# Fitting an antibody to a DUF3622 protein

We start with an antibody Fv whose loops lie along a mostly helical face of its target, a DUF3622 domain-containing protein from Pseudomonadota. Every structure and binding change here is computed, and none is measured.

Here is the target: MSKTKKFSTQVLEDNGSWKAEIHRKVTAKTTTVSKAQDGFSTEQEAQDWAEAELQLFMKQLNERNKQRNQQRA

And here is the starting antibody: VH: QVQLVQSGAEVKKPGASVKVSCKASGYTFTDSYMHWVRQAPGQGLEWMGYILVKSGFASYHQNFKDRVTMTRDTSISTAYMELSRLRSDDTAVYYCARQDIYSTKGGTLQIWGQGTTVTVSS VL: DIVMSQSPSSLSASVGDRVTITCKSSQSLFLDELLLDALAWYQQKPGKSPKLLIYWADKLASGVPDRFSGSGSGTDFTLTISSLQPEDFATYYCQQYLDGYTFGQGTKLEIK

Predicted complex (target, then binder):
């Protein structure tokens, strides 16, 4: 399992609309939903939203991890 | 240089609609959310909603949900906010503001347009 | 909506003074995935667009003088200007970005 996959996206169809979720891996077998949005007209809209939100989240996580590593040196 | 340039001031009557434009330059327009924030005279900032530029998906604050439409045209790097069924208390300065999806500054609004004054009077 | 309350609504101060403005949220802004509080501060001068000062509660935005600082966590946050300059007379807004986007009502800082 890659260390960069602590967060992932899921897109779900729900009664003719779409929902997007950002998932956080808590343990090897459990995840939580960190952020969600519904009301998308298409799968592609939901996927684009999920990718944008994941980028924001991963960018900040990587910055925080870089700062923590420097402080531990 | 990153810049947001908004359309000029508007004077409208109650019941009309207004459409404000926000032209972006100096960055990849599709790598952003565009937010709209308004400010009534002498009042604070009020968040109205955003559009994810890549997809065109918009999310609106519930106070505006029934009257606001946010769109964009990626071919000319321009975002739009249209507010319908105007009332006198919609008189405000309307701002567009950019949130970069690659930012380490979270959901902050780092680049703002100059604002567009919309006056609603009979 | 997460409600953001600022205090005071206005204040008068002199050049060189230390000024403290507070912001209180109706729920915690702590994002445990990142160990950061989703709170920003903006400065707005009359007739101008807002300018980002502070993000993640205590991080100084690029180009902002170091006399500005942010502190606090959870629901209680503070913006401090350590020695007021003439250009600091403005209205200041806090903003949460944990769930939706909500601004405080603003604090107007006037010259005495």

Numbering is sequential along each chain. I label antibody residues heavy or light; all others belong to the target.

Heavy L52 and heavy F57 cover the surface around W49, while heavy Y33 hydrogen-bonds to E53. The third heavy loop follows the helix from A52 to E63, and light E33 and light L34 meet the patch around target F57. Each variant builds on, and is compared with, the best design so far, which I call the baseline.

## Heavy F57Y and light L35F

Heavy F57 rests against Q37, F40, E45 and W49, and light L35 against R64. I'd call heavy F57Y with light L35F a predicted loser for binding. The tyrosine hydrogen-bonds to Q37 and the phenylalanine still meets R64, so the contacts don't explain the loss.

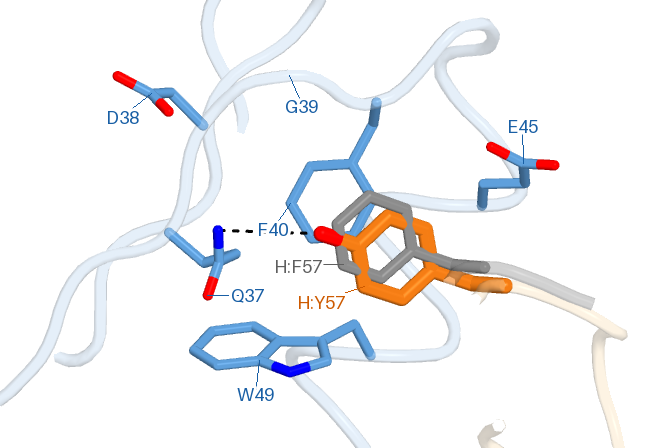
Heavy F57Y near Q37, F40 and W49, with the old side chain gray, the new one orange and target residues blue. These views use one predicted model apiece and draw its polar contacts as dashes; the text counts only contacts that most of the models share.

## Heavy I101N and light L34Q

Two hydrophobic residues turn polar: heavy I101, touching A52, and light L34, touching target F57, Q60 and L61. Applied to this binder, the replacements yield a far looser predicted binder. No reliable pose emerges; lost hydrophobic packing at either site is a plausible cause.

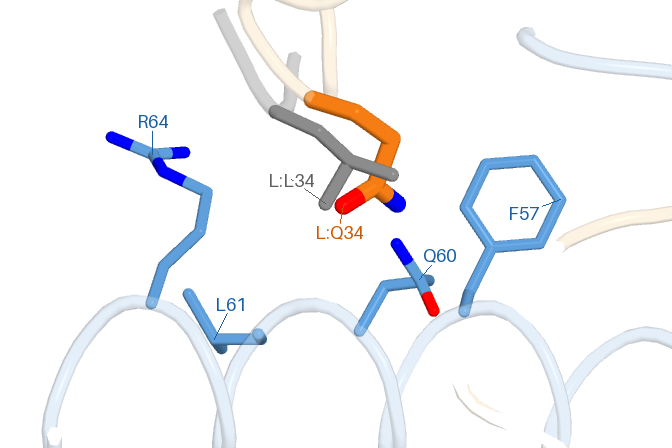
Light L34Q with target F57, Q60, L61 and R64.

## Heavy Y50I/Y102F

Heavy Y50 hydrogen-bonds to W49, and heavy Y102 leans on Q55. What heavy Y50I/Y102F produces is much weaker predicted binding. The antibody's placement becomes uncertain. Isoleucine cannot make the bond to W49, which may matter.

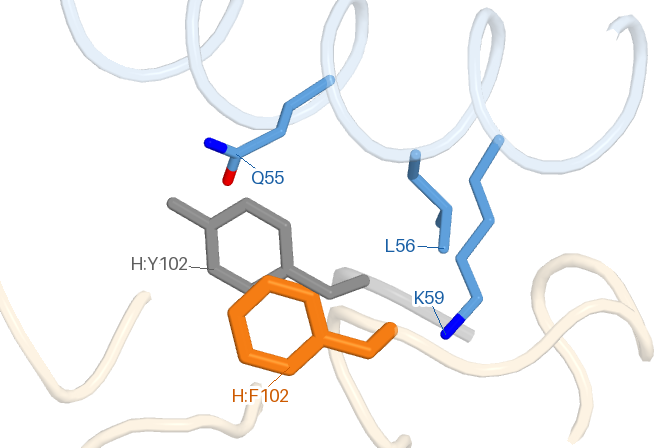
Heavy Y102F with Q55, L56 and K59.

## Heavy L52F/I101M

Heavy L52 sits among D48, W49 and A52, and heavy I101 also touches A52. There is reason to expect that heavy L52F/I101M makes binding weaker. Both positions keep their partners, but their neighbors suffer: heavy Y33 leaves A52, heavy S55 leaves D48, and heavy K54 loses its salt bridge to E51. Perhaps the new shapes nudge the loops away from the helix.

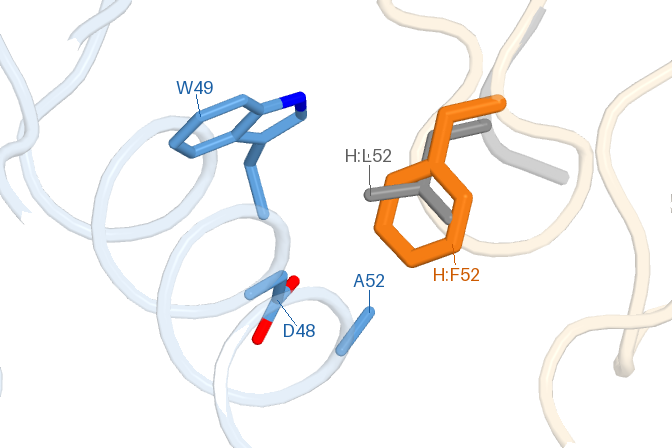
Heavy L52F with D48, W49 and A52.

## Heavy Y102N/K105A

Heavy Y102 lies against Q55, while heavy K105 only grazes Q60. Heavy Y102N/K105A appears beneficial to predicted binding, and this variant becomes the baseline. The asparagine hydrogen-bonds to Q55, and heavy I101 now reaches L56. A small amide may suit the glutamine better than a ring does, though either replacement could be responsible.

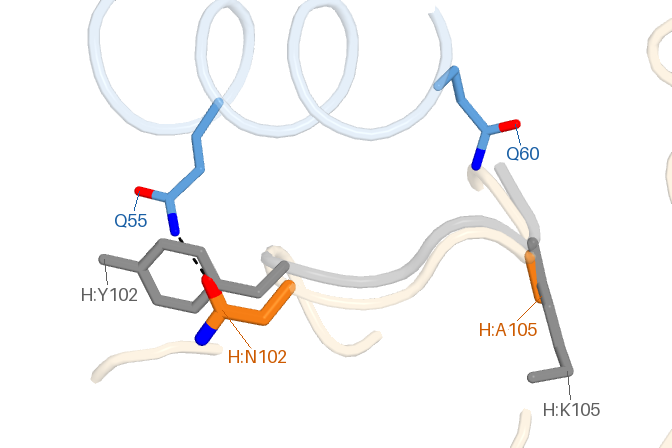
Heavy Y102N/K105A with Q55 and Q60.

## Heavy Y33T/S59T

Heavy Y33 covers A52 and hydrogen-bonds to E53; heavy S59 just brushes Q37. Following heavy Y33T/S59T, predicted affinity falls sharply from the baseline. We get no trustworthy pose, but threonine is probably too short to do both of the tyrosine's jobs.

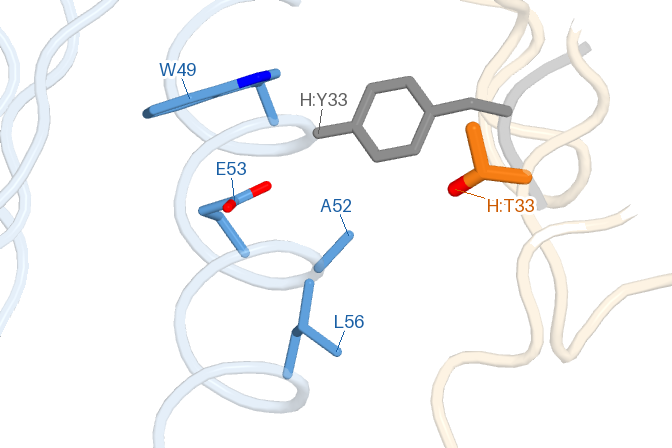
Heavy Y33T with W49, A52 and E53.

## Heavy Y33R/S59D

Now the same tyrosine, by A52 and E53, and the same serine, by Q37, give way to charged residues. I'd call heavy Y33R/S59D a big loser for predicted binding. The arginine forms a salt bridge with E53, but it abandons A52 and approaches the positive K35; the aspartate hardly engages Q37. Repulsion and lost packing may outweigh the new bridge.

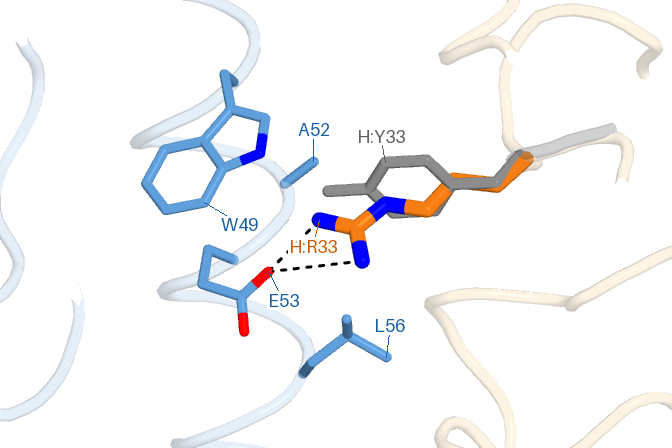
Heavy Y33R with W49, A52 and E53.

## Heavy Y33D and light L34Y

Aspartate replaces the tyrosine bonded to E53, and tyrosine replaces the leucine against target F57, Q60 and L61. Together they yield a much looser binder in the prediction, with no dependable pose. An acid could repel E53, and a ring could crowd the leucine's site.

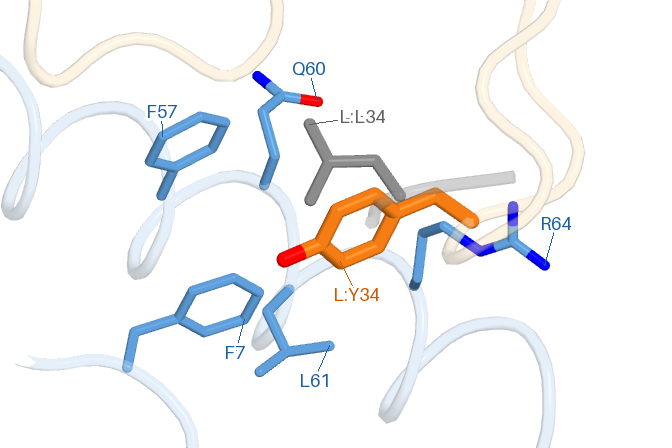
Light L34Y, laid onto the earlier design's pose, with target F7, F57, Q60 and L61.

## Heavy F57R/S103Q

Heavy F57 covers the patch around F40 and W49, whereas heavy S103 skims L56 and K59. What heavy F57R/S103Q produces is far weaker modelled binding. The pose is unresolved, but I suspect this aromatic patch prefers a ring to a charge, even with E45 nearby.

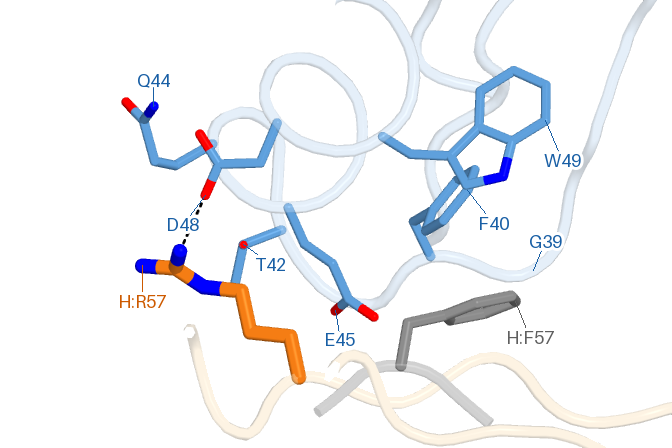
Heavy F57R with F40, E45 and W49.

## Heavy L52Y and light L34Y

Two leucines become tyrosines: heavy L52, beside D48, W49 and A52, and light L34, beside target F57, Q60 and L61. There is reason to expect that this makes binding much weaker. Without a credible pose, I can only suggest that one or both sites lack room for a ring.

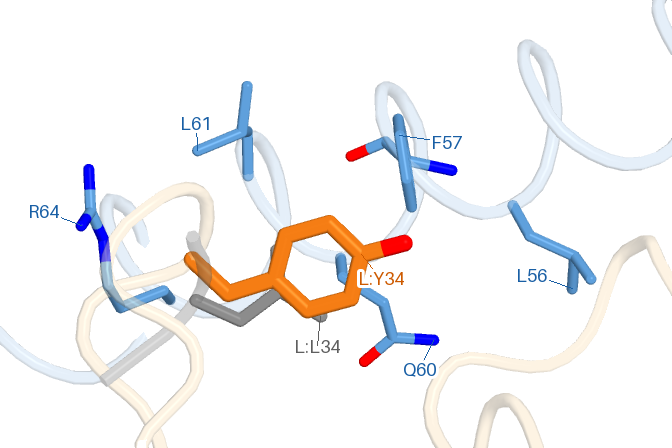
Light L34Y with target F57, Q60, L61 and R64.

## Heavy T104S and light L35K

Heavy T104 touches K59 and E63, and light L35 touches R64. Replacing them with serine and lysine appears inconsequential for predicted binding, so the baseline stays. The serine loses K59, keeps E63 and makes a backbone hydrogen bond with Q60, while the lysine scarcely reaches R64. Small gains and losses may cancel.

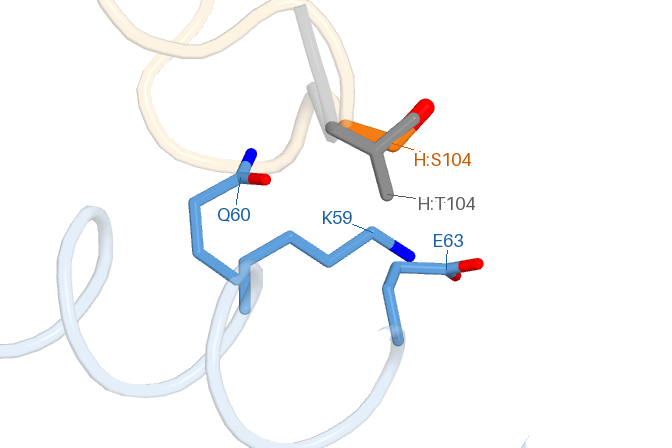
Heavy T104S with K59, Q60 and E63.

## Heavy F57W and light L98S

Heavy F57 contacts Q37, F40, E45 and W49; light L98 has no lasting contact with the target. With tryptophan and serine in their places, predicted affinity increases, and we carry both forward. The tryptophan keeps the same partners, and heavy Y33 gains a hydrogen bond to W49. A broader ring may cover this patch better, although the serine could help indirectly.

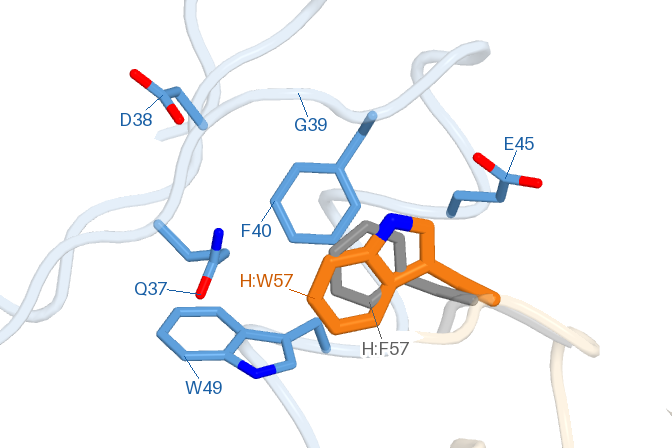
Heavy F57W with Q37, F40, E45 and W49.

## Light E33D/L35D

In this baseline, light E33 rests against target F7, R24, S34 and F57, and light L35 only grazes R64. I'd call light E33D/L35D neutral for predicted binding, and it isn't kept. Light D33 makes a salt bridge to R24 and a hydrogen bond to S34, and light D35 pairs with R68. The cost of pulling charges out of water may offset these bonds.

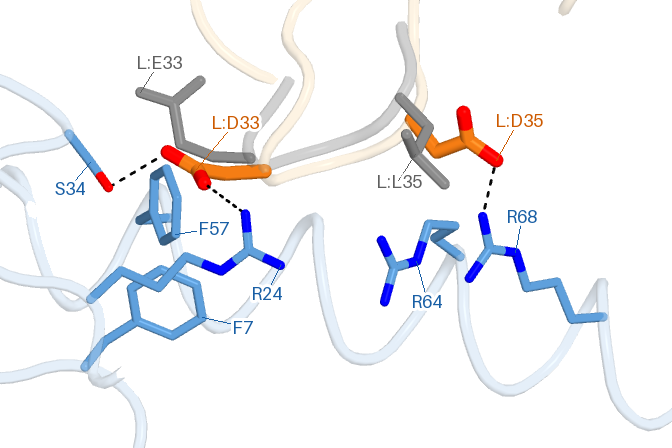
Light E33D/L35D with R24, S34, R64 and R68.

## Light L35D/D37N

Light L35 is marginal at R64, and light D37 has no consistent target partner. Applied here, light L35D/D37N yields a binder predicted to match the baseline, which stands. Light L34 picks up L61, but neither new side chain engages firmly, probably because both lie at the interface's edge.

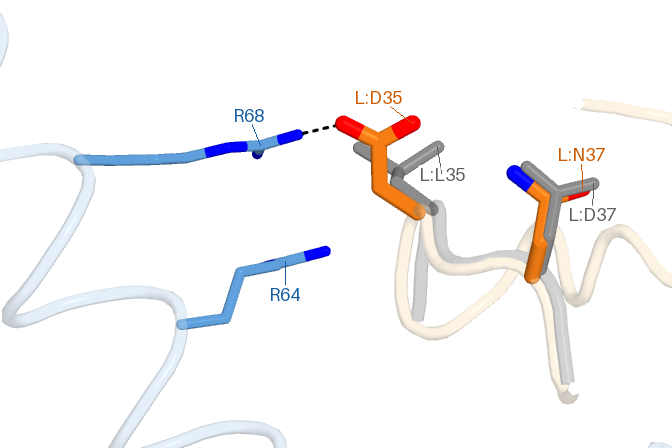
Light L35D/D37N with R64 and R68.

## Heavy Y50W/W57F

Heavy Y50 hydrogen-bonds to W49, and heavy W57 spans Q37, F40, E45 and W49. What heavy Y50W/W57F produces is essentially unaltered predicted binding, so we keep the baseline. Heavy W50 now lies against Q37 and W49, while heavy F57 trades W49 for G39. One ring's growth may compensate for the other's shrinkage.

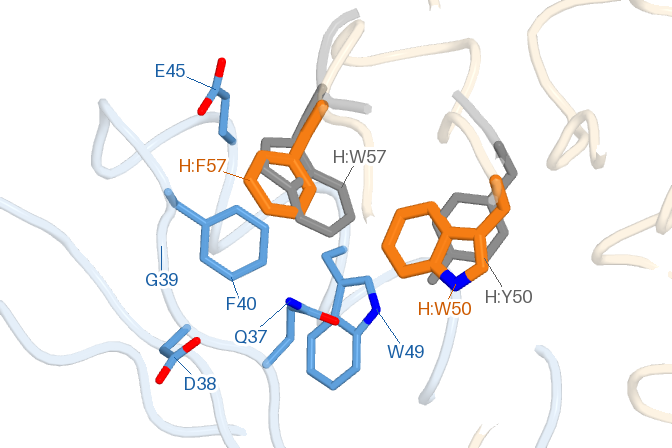
Heavy Y50W/W57F with Q37, G39, F40 and W49.

## Heavy L52N/S55I

Heavy L52 fits against D48, W49 and A52, and heavy S55 against E45 and D48. There is reason to expect that heavy L52N/S55I makes binding far weaker. No convincing pose results. A polar group beside W49 and a bulky hydrophobe beside the acids could each be a mismatch.

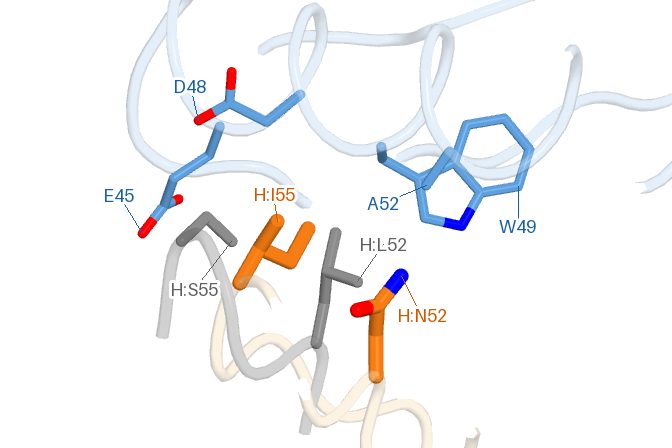
Heavy L52N/S55I with E45, D48, W49 and A52.

## Heavy I101W and light E33D

Heavy I101 touches A52, and light E33 meets target F7, R24, S34 and F57. Heavy I101W with light E33D appears beneficial to modelled binding and gives us a new baseline.

The tryptophan spreads over A52, Q55 and L56 and hydrogen-bonds to Q55, while the aspartate bonds to R24 and S34. Heavy S103 and heavy T104 gain backbone hydrogen bonds with Q60, though heavy L52 leaves A52. Since light E33D belonged to a neutral variant earlier, I suspect the tryptophan's wider coverage, but it is never tested alone.

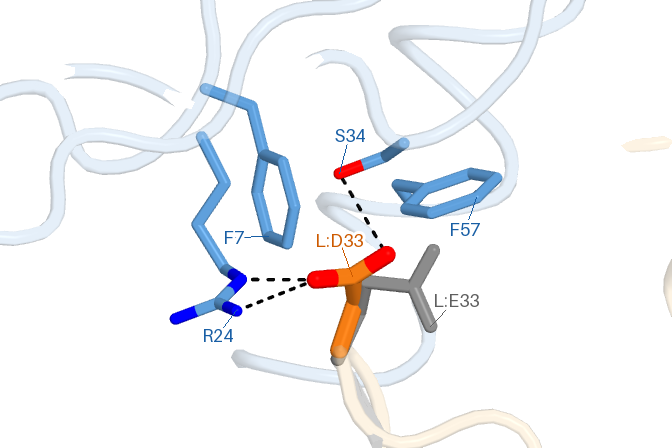
Light E33D with target F7, R24, S34 and F57.

## Heavy Y50F/W57F

Heavy Y50 offers its hydroxyl to W49, and heavy W57 covers the adjoining patch. Following heavy Y50F/W57F, predicted affinity drops far below the baseline, and the pose is unreliable. Heavy F57 is tolerated alongside tyrosine or tryptophan at heavy 50, so this site may need either the hydrogen bond or a larger ring.

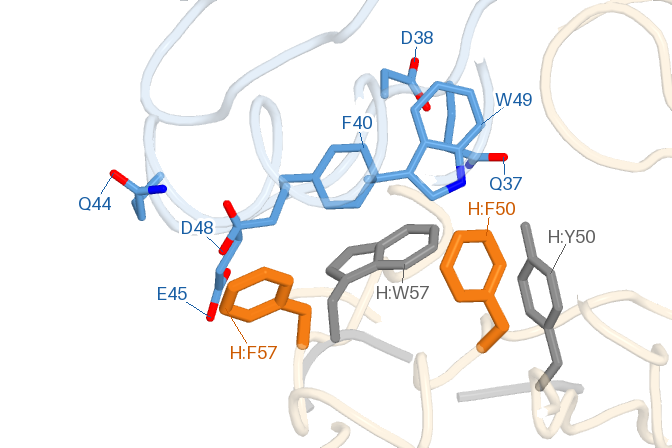
Heavy Y50F/W57F with Q37, F40, E45 and W49.

## What this target wants

The best design carries heavy F57W/I101W/Y102N/K105A and light E33D/L98S. It is predicted to bind far better than the start, with a confidently modelled interface.

Here is its sequence: VH: QVQLVQSGAEVKKPGASVKVSCKASGYTFTDSYMHWVRQAPGQGLEWMGYILVKSGWASYHQNFKDRVTMTRDTSISTAYMELSRLRSDDTAVYYCARQDWNSTAGGTLQIWGQGTTVTVSS VL: DIVMSQSPSSLSASVGDRVTITCKSSQSLFLDDLLLDALAWYQQKPGKSPKLLIYWADKLASGVPDRFSGSGSGTDFTLTISSLQPEDFATYYCQQYSDGYTFGQGTKLEIK

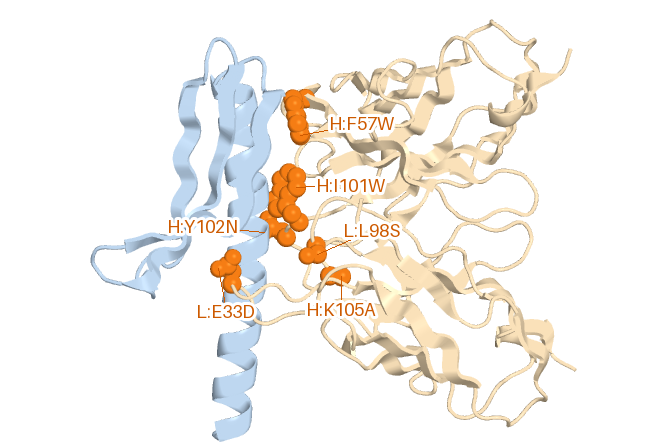
The final complex, with the target pale blue, the binder pale orange and side chains that differ from the start as orange spheres.

Because replacements come in pairs, lessons about single positions are inferences. The predictions favor broad aromatic coverage: tryptophan at heavy 57 over F40 and W49, and at heavy 101 over A52, Q55 and L56. They favor tyrosines at heavy 33 and heavy 50 for hydrogen bonds around W49 and E53, and leucines at heavy 52 and light 34 for compact hydrophobic packing.

They also favor an acid at light 33, facing R24, and accept small residues at heavy 102 and heavy 105. Light 35 tolerates either charge, with no predicted gain.

What they discourage is making either key leucine polar or aromatic, putting a short or charged residue at heavy 33, placing arginine at heavy 57, or reducing heavy 50 to isoleucine or phenylalanine. A new salt bridge or hydrogen bond alone doesn't ensure better predicted binding, so check the packing around it too.